Stepwise mutation of a designed minibinder against a MORN repeat protein from Pseudomonadota

The target was a MORN repeat protein from Pseudomonadota; the chain shown may be one domain of it.

Target sequence: MKQNGIITNSETTTYYKNGKIHREDGPAIEWINGNKHWLLSDRLHRTDGPAIDLVETELGTVKKWSINGKYHREDGPAVEFGNGYKEWWIDGEQITEEEFNQIQESKQA

Starting minibinder, 68 residues: MRLIERIFTPAELDYPEEAYEEGEPLSASTRSRLILMQGQLPGPALDIPEMLRRVVELYREARRRRAR

Structure prediction before any mutation:
Amino acid sequence: MKQNGIITNSETTTYYKNGKIHREDGPAIEWINGNKHWLLSDRLHRTDGPAIDLVETELGTVKKWSINGKYHREDGPAVEFGNGYKEWWIDGEQITEEEFNQIQESKQA
Amino acid sequence: MRLIERIFTPAELDYPEEAYEEGEPLSASTRSRLILMQGQLPGPALDIPEMLRRVVELYREARRRRAR
Repeated sequence: MKQNGIITNSETTTYYKNGKIHREDGPAIEWINGNKHWLLSDRLHRTDGPAIDLVETELGTVKKWSINGKYHREDGPAVEFGNGYKEWWIDGEQITEEEFNQIQESKQA
Repeated sequence: MRLIERIFTPAELDYPEEAYEEGEPLSASTRSRLILMQGQLPGPALDIPEMLRRVVELYREARRRRAR
């Protein structure tokens, strides 16, 4: 039987539609410790912030931006750790900071 | 391996090959934990089947090393 609705256990509240993790109006996985994940149909997806938002790891916070299951962010680094480490990703392909800046400069020229 | 052991239960680690054989995870908590692991690994985003395959391979390799 396909999972639908909301499943809560001692660690998480998770939203399901047709057997897939899915929520359109908020995080689809809410962890008791404050970690949050945004997904549509089992794919990490969020347009107004990071789709992965981890509040406490050995590297501090972890934030990753994703569209339709691919890391992506056009206005900054798509991966940010609380220790200051950053990665730049466009449509699932990692690029260097210099490449990202060149793309932004070409939009301004 | 330490990340895997922090996220998965001993039972999940003992039977990883069966967790996803027909596209069906063993439990909802296993699915959520695969997503949590995604956020803590380097590299491109992996979907749930790819994450599970990665976990099974890492666990299986660790077991082979211990058996030697």

All structures and binding outcomes described here were computed from modelled complexes of target and binder; none was measured.

The first mutant carried R6K+I35Q+L36N+G39R, made on the starting design, which served as the first template. In the template, Arg6 on helix 1 made only marginal contact with the target's Glu58. The other three sat on helix 3: Ile35 lay against target Ile29, His37 and Leu39, Leu36 covered target Trp31 and Leu54, and the backbone of Gly39 hydrogen-bonded to target Lys64. With R6K+I35Q+L36N+G39R introduced, the predicted affinity of the binder for the target fell sharply, and the template was kept. The model gave no dependable placement for the mutant, so its new contacts could not be read. Replacing two greasy side chains with polar amides probably weakened the nonpolar contact, though the four mutations were not separated.

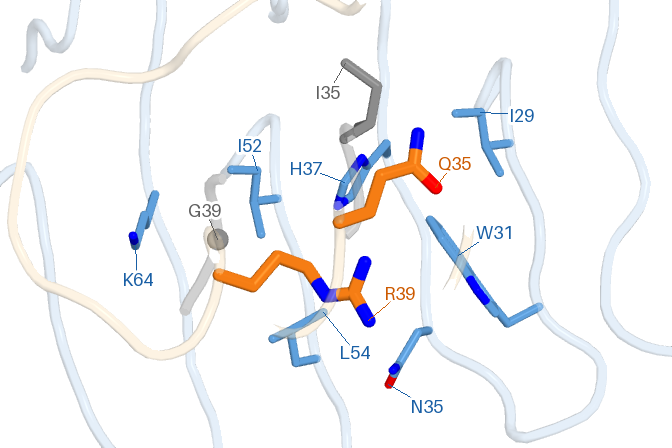
Close-up of I35Q and G39R near target residues Ile29, Trp31, His37, Leu54 and Lys64, with the old side chains in gray, the new ones in orange and the target's residues in blue. The close-ups each come from a single predicted structure, whose polar contacts are dashed; some don't hold up in repeat predictions, and the text doesn't count them.

The next mutant, R6K+R33L+G39L+L41E, was built on the same template. Arg6 and Gly39 had the contacts already described. Arg33, on helix 3, formed a salt bridge with target Glu11, and Leu41, in the loop after that helix, hydrogen-bonded through its backbone to target Lys64. R6K+R33L+G39L+L41E seemed to diminish predicted affinity by a large margin, and the template stayed unchanged. The binder again had no reliable modelled position. Leucine at position 33 carries no charge and could not have kept the salt bridge, which may have contributed; the share of each mutation is unknown.

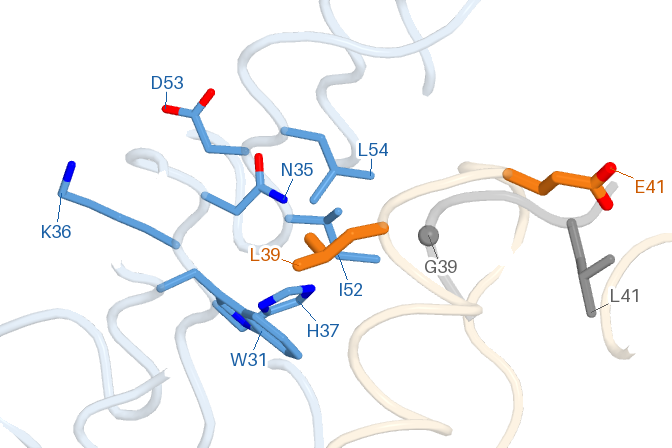
Close-up of G39L and L41E, laid onto the earlier design's pose, near target residues Trp31, His37, Ile52 and Leu54.

R33K+L36M+L41F+P44Y followed. Here Arg33 paired with target Glu11, Leu36 covered target Trp31 and Leu54, Leu41 offered its backbone to target Lys64, and Pro44, further along the loop, rested against target Trp89. The R33K+L36M+L41F+P44Y variant's affinity for the target was estimated to be far lower than that of the running best, so none of the four was carried forward. No trustworthy contacts emerged for the new side chains. Lysine kept the positive charge and methionine remained nonpolar, so loss of charge or greasiness does not explain the result. The larger aromatic rings in the loop may have fitted poorly, but this was not isolated.

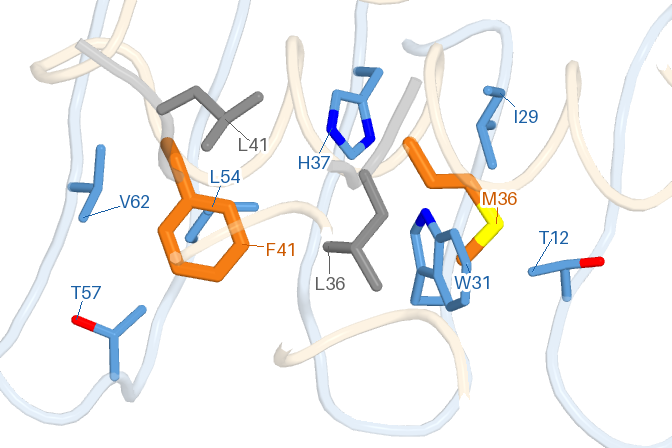
Close-up of L36M and L41F, laid onto the earlier design's pose, near target residues Trp31, Leu54, Thr57 and Val62.

A smaller set, L41F+I48A, was then tried. Leu41 held its backbone hydrogen bond to target Lys64, while Ile48, on helix 4, leaned against target Asp42. The predicted interface of L41F+I48A was likely much worse than that of the running best, and the template was retained. The modelled pose was too uncertain to assign contacts to Phe41 or Ala48. Alanine is smaller than isoleucine and would be expected to cover less surface, but the contacts do not show which mutation did the harm.

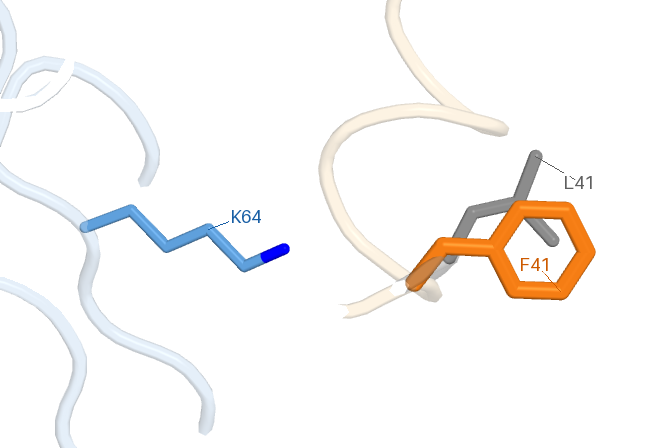
Close-up of L41F near target residue Lys64.

The fifth mutant was A28T+I35V+L36Y+P42R. On helix 3, Ala28 touched target Ile7 and Tyr16, Ile35 lay against target Ile29, His37 and Leu39, and Leu36 covered target Trp31 and Leu54; Pro42, in the loop, had no lasting contact. A28T+I35V+L36Y+P42R was tried, and binding to the target rose, per model. All four mutations passed into the new template. Thr28 gained a hydrogen bond to target Tyr16 and touched Ile7 and Thr14. Val35 and Tyr36 kept their predecessors' contacts, and Arg42 reached target Tyr85. Arg31 also hydrogen-bonded to the backbone of target Gly19, while Gly39 lost its backbone bond to Lys64. The added polar and aromatic contacts plausibly helped, without singling out any one mutation.

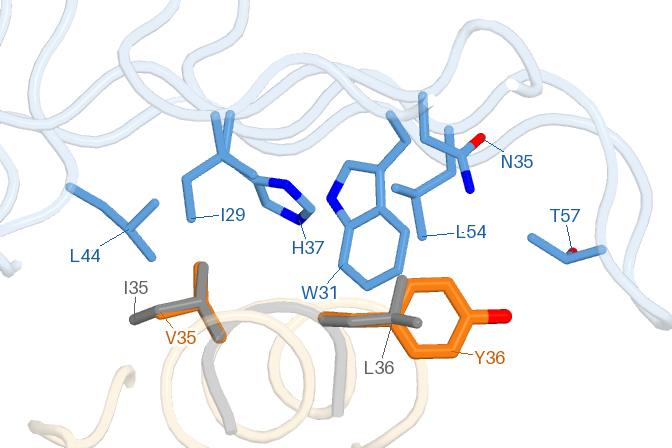
Close-up of I35V and L36Y near target residues Ile29, Trp31, His37, Leu54 and Thr57.

On this improved template, the mutant Q38V+R42N+P44Q was made. Gln38, on helix 3, touched target Leu44 and Ile52, hydrogen-bonded to Tyr71 through its side chain, and used its backbone to bond Lys64 and Tyr71. Arg42 lay against target Tyr85 and Pro44 against target Trp89. As a result of Q38V+R42N+P44Q, predicted affinity toward the target was largely lost, and the template did not change. No settled pose was obtained. Valine cannot make the side-chain hydrogen bond that glutamine made to Tyr71, which may be part of the reason.

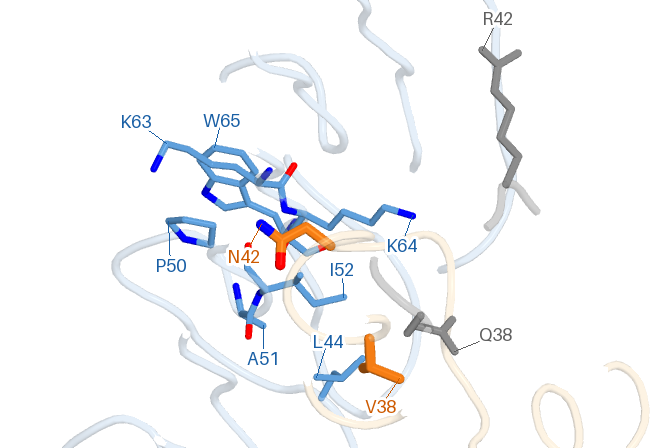
Close-up of Q38V and R42N, laid onto the earlier design's pose, near target residues Leu44, Ile52, Lys64 and Trp65.

R2S+S32A+Q40L came next. Arg2, near the binder's start, had no lasting contact. Ser32 on helix 3 sat against target Ile29 and Trp31, and Gln40, near the end of that helix, only grazed target Leu54 and Thr57. With R2S+S32A+Q40L introduced, the affinity of the binder for the target was predicted to rise, and the three mutations joined the template. Ala32 kept both contacts, Leu40 now covered target Thr57 and Leu59, and Ser2 remained free of the target. Binder Leu3 reached target Glu58, and Tyr36 gained contact with Thr57 and a hydrogen bond to Glu58, although Gln38 lost its bond to Tyr71. Nonpolar Leu40 probably suited target Leu59 better than glutamine had.

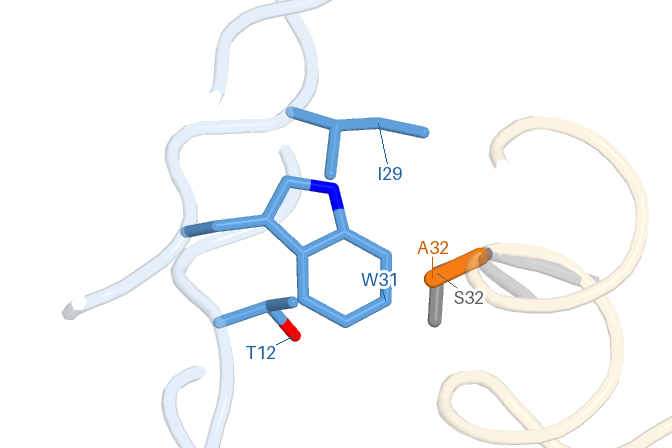
Close-up of S32A near target residues Thr12, Ile29 and Trp31.

I7V+P16L was then introduced. Ile7, on helix 1, made slight contact with target Glu58, and Pro16, on helix 2, made none that lasted. I7V+P16L seemed to enhance predicted affinity, and both mutations were carried forward. Val7 now lay against target Glu58, while Leu16 still had no direct role at the interface. Nearby, Arg6 touched Glu58 and hydrogen-bonded to its backbone, and Leu3 shifted from Glu58 to Leu59. Ala32 lost its contact with Trp31. The closer approach of helix 1 may account for the gain, but the contacts do not separate the two mutations.

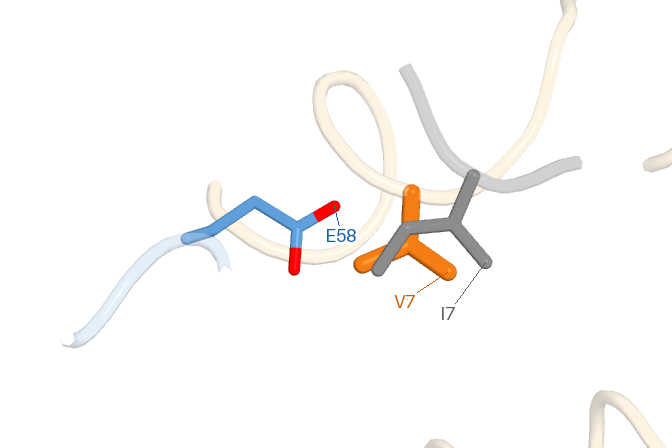
Close-up of I7V near target residue Glu58.

The following mutant, P10E+R31E+Y59A, changed two residues without lasting target contact, Pro10 on helix 2 and Tyr59 on helix 4, together with Arg31 on helix 3, which formed a salt bridge with target Asp42. The P10E+R31E+Y59A variant's affinity for the target was estimated to be close to that of the running best, and the template was left as it was. The binder's Glu31 gave up Asp42 but formed a salt bridge with target Lys2 and a hydrogen bond to target Tyr16. Glu10 and Ala59 stayed clear of the target. The exchange of one charge pair for another probably explains the near-even result.

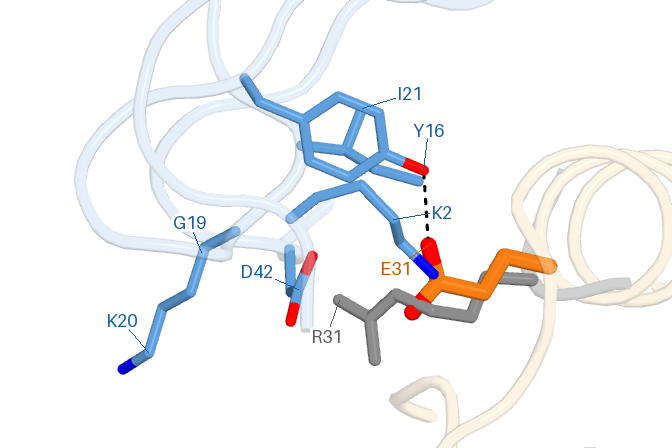
Close-up of R31E near target residues Lys2, Tyr16, Gly19 and Asp42.

T28R+Y36M+A45V was tested on the same template. Thr28 touched target Ile7, Thr14 and Tyr16 and hydrogen-bonded to Tyr16 through both side chain and backbone. Tyr36 covered target Trp31, His37, Leu54 and Thr57 and hydrogen-bonded to Glu58; Ala45, in the loop, rested on target Tyr71. The predicted interface of T28R+Y36M+A45V was likely worse than that of the running best, and the mutations were dropped. Arg28 bonded to target Gln3 but lost Ile7 and Thr14. Met36 lost Thr57 and Glu58, while Val45 extended its contact to Gly69 and Lys70. Methionine has no hydroxyl to replace tyrosine's hydrogen bond, a likely part of the cost.

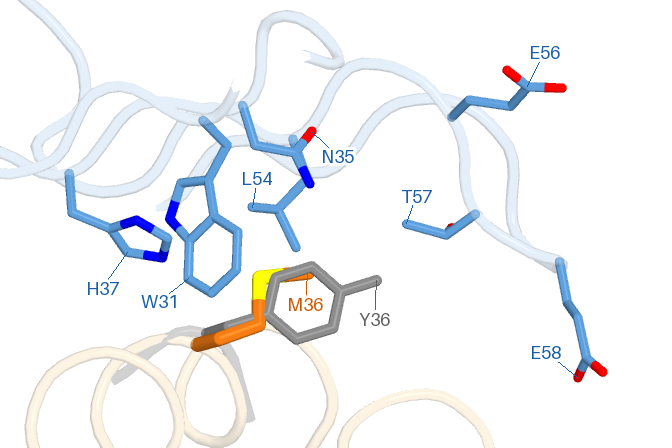
Close-up of Y36M near target residues Trp31, His37, Leu54, Thr57 and Glu58.

Position 36 changed again in Y36L+L40Q+R42P. Tyr36 had the contacts just given, Leu40 covered target Thr57 and Leu59, and Arg42 lay against target Tyr85. Y36L+L40Q+R42P was tried, and binding to the target dropped, per model; the template was kept. Leu36 retained only Trp31, Gln40 merely brushed Leu54, and Pro42 lost contact altogether. Arg6 gained a salt bridge with target Glu58, but Leu3 and Val7 left the surface. The smaller, nonaromatic Leu36 probably covered less of the target, although the other two mutations also removed contacts.

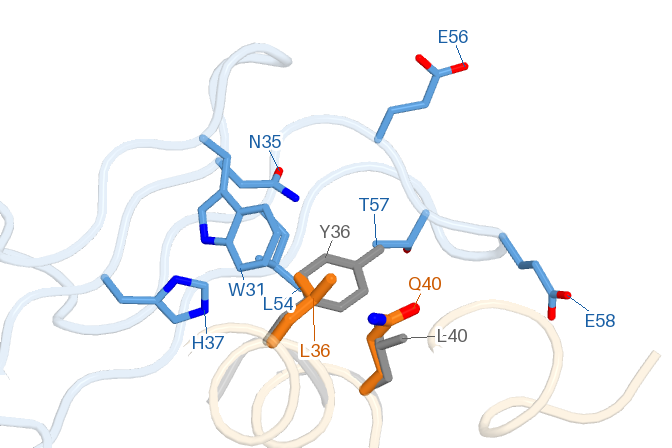
Close-up of Y36L and L40Q near target residues Trp31, His37, Leu54, Thr57 and Glu58.

In R31P+Q38H+G43R, Arg31 began with its salt bridge to target Asp42, and Gln38 with its contacts to Leu44 and Ile52 and hydrogen bonds to Lys64 and Tyr71. Gly43, in the loop, was only just in reach of target Tyr71 and Trp89. As a result of R31P+Q38H+G43R, predicted affinity toward the target was neither gained nor lost, and the template remained in place. Pro31 moved to target Ile21. His38 kept hydrogen bonds to Lys64 and Tyr71 but lost Leu44 and Ile52, and Arg43 added little. Histidine, also polar, could preserve the side-chain bond to Tyr71, which may have limited the damage.

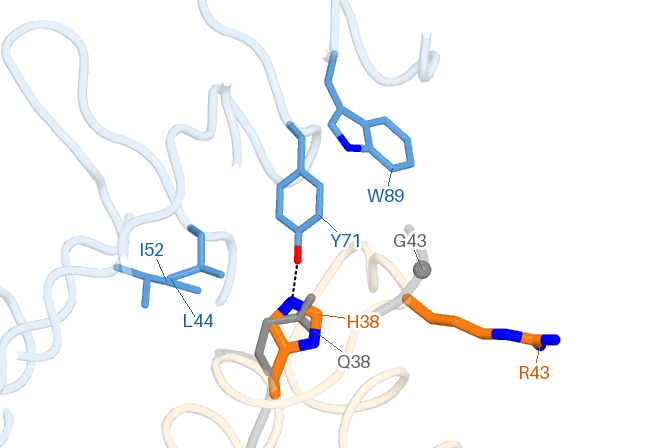
Close-up of Q38H and G43R near target residues Leu44, Ile52, Tyr71 and Trp89.

R33V+Q38V+G43I+P44Y altered four positions at once. Arg33 held its salt bridge with target Glu11, Gln38 its contacts and hydrogen bonds, Gly43 its faint touch on Tyr71 and Trp89, and Pro44 its place against Trp89. With R33V+Q38V+G43I+P44Y introduced, the affinity of the binder for the target was predicted to fall steeply, and the template was unchanged. The complex could not be modelled with confidence. Valine at positions 33 and 38 can supply neither the charge nor the side-chain hydrogen bond of the residues it replaced, a plausible but unisolated cause.

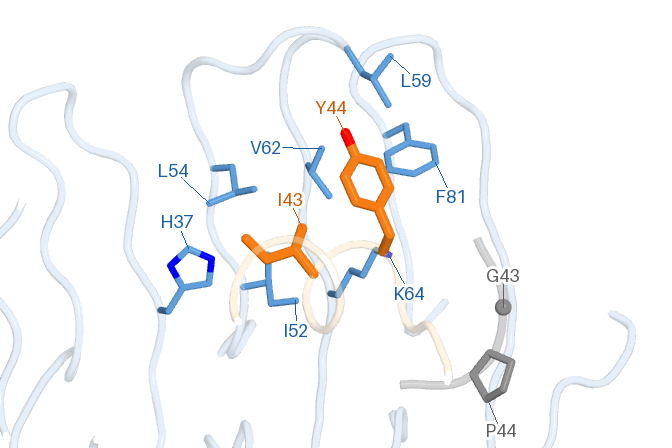
Close-up of G43I and P44Y, laid onto the earlier design's pose, near target residues Ile52, Leu59, Val62, Lys64 and Phe81.

R31E+V35Q+R42D followed. Arg31 paired with target Asp42, Val35 lay against target Ile29, His37 and Leu39, and Arg42 against target Tyr85. R31E+V35Q+R42D seemed to diminish predicted affinity severely, and the template was retained. No dependable pose was available. Since R31E had been tolerated in an earlier combination, the loss more likely involved V35Q, R42D or the combination; polar glutamine would be expected to suit Ile29 and Leu39 poorly.

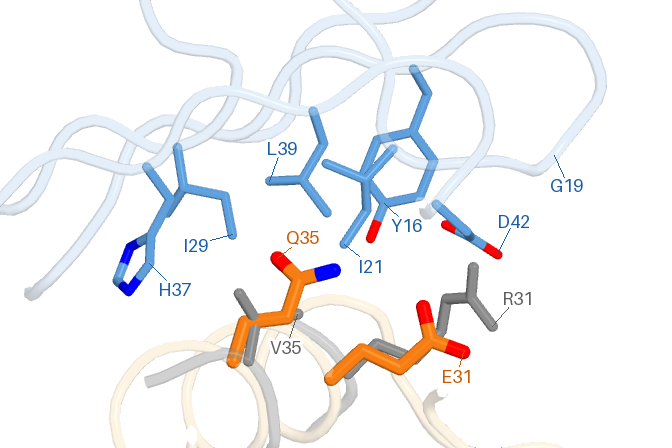
Close-up of V35Q and R31E, laid onto the earlier design's pose, near target residues Tyr16, Ile29, His37, Leu39 and Asp42.

R31W+A32S+G39A returned to helix 3, where Arg31 bridged to target Asp42, Ala32 touched target Ile29, and Gly39 bonded through its backbone to target Lys64. The R31W+A32S+G39A variant's affinity for the target was estimated to be far lower than that of the running best, so the template stood. The binder's Trp31 found no lasting partner, and Ser32 had only weak contact with Thr12, Thr14 and the target's Trp31. Ala39 kept the Lys64 bond and even touched Ile52 and Leu54. Elsewhere, Arg33 lost Glu11 and Val35 lost Leu39. Uncharged tryptophan could not replace arginine's salt bridge, but that alone does not explain so large a drop.

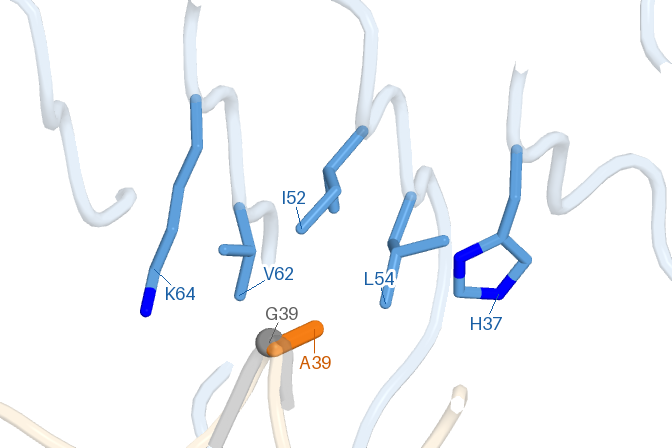
Close-up of G39A near target residues His37, Ile52, Leu54, Val62 and Lys64.

S29A+R31N+Y36F was the next mutant. Ser29, on helix 3, made light contact with target Asn9; Arg31 bridged to Asp42; and Tyr36 covered Trp31, His37, Leu54 and Thr57 while bonding to Glu58. The predicted interface of S29A+R31N+Y36F was likely worse than that of the running best, and the mutations were not adopted. Ala29 stayed near Asn9, and Asn31 made only faint contact with Tyr16 and Ile21. Phe36 kept Trp31 and Leu54 but lost the rest. Phenylalanine retained the ring without the hydroxyl, so loss of the Glu58 hydrogen bond probably contributed, alongside loss of the charge at position 31.

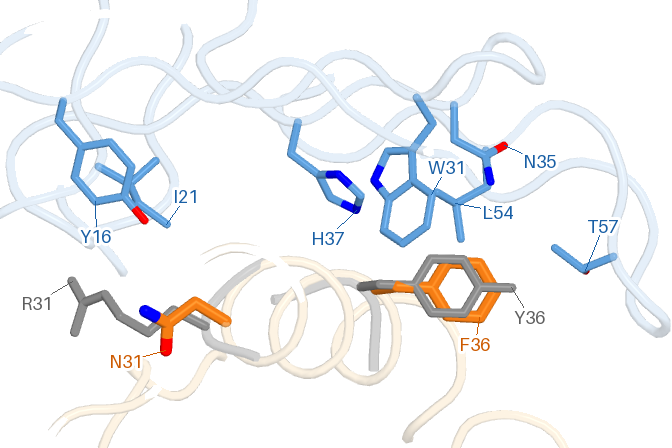
Close-up of Y36F and R31N near target residues Tyr16, Ile21, Trp31, His37, Leu54 and Thr57.

The overall best design was therefore the I7V+P16L mutant, which also carried R2S, A28T, S32A, I35V, L36Y, Q40L and P42R. It was predicted to bind far better than the starting design, with a confidently modelled interface.

Final design: MSLIERVFTPAELDYLEEAYEEGEPLSTSTRARLVYMQGLLRGPALDIPEMLRRVVELYREARRRRAR

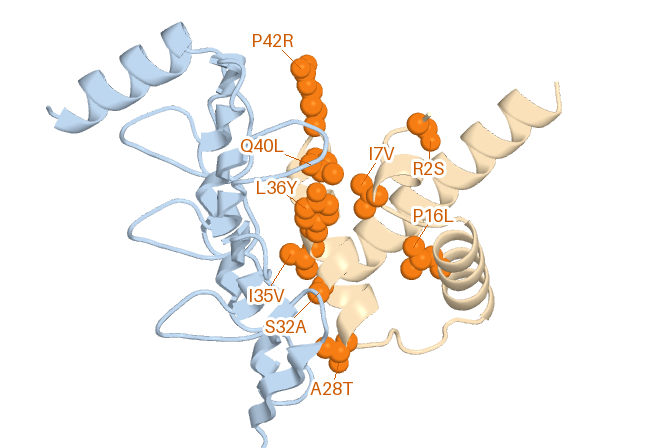
The whole final complex, with the target in pale blue, the binder in pale orange and the side chains that differ from the start shown as orange spheres.

Taken together, the predictions favor a binder whose helix 3 carries most of the interface. Position 35 wants a compact, nonpolar side chain against target Ile29 and Leu39: valine was accepted, while both combinations containing glutamine failed. Position 36 favors tyrosine, which pairs an aromatic ring over Trp31 and Leu54 with a hydrogen bond to Glu58; leucine, methionine and phenylalanine each accompanied a decline from the tyrosine-bearing template, though never alone. Leucine at position 40 suits Thr57 and Leu59 better than glutamine, and threonine at position 28 suits Ile7 and Tyr16 better than the bulky, charged arginine, again judging from combined mutations.

Polar contacts matter around this core. Arg33 is best kept opposite Glu11, since every set that replaced it failed, even with lysine. Position 38 favors a side chain able to hydrogen-bond to Tyr71: histidine was tolerated in its set, whereas both sets with valine failed. Position 31 is more flexible, as glutamate and proline each appeared in a near-neutral mutant, but tryptophan and asparagine came with losses. In the loop, Arg42 against Tyr85 is favored over proline, asparagine or aspartate. Gly39, Leu41 and Pro44 are safest left alone, because every combination that changed them was predicted to be much worse, although none was tested singly. On helix 1, Leu3, Arg6 and Val7 add useful contact with Glu58 and Leu59. Above all, the predictions advise against placing polar side chains on the nonpolar center or giving up several anchoring contacts at once.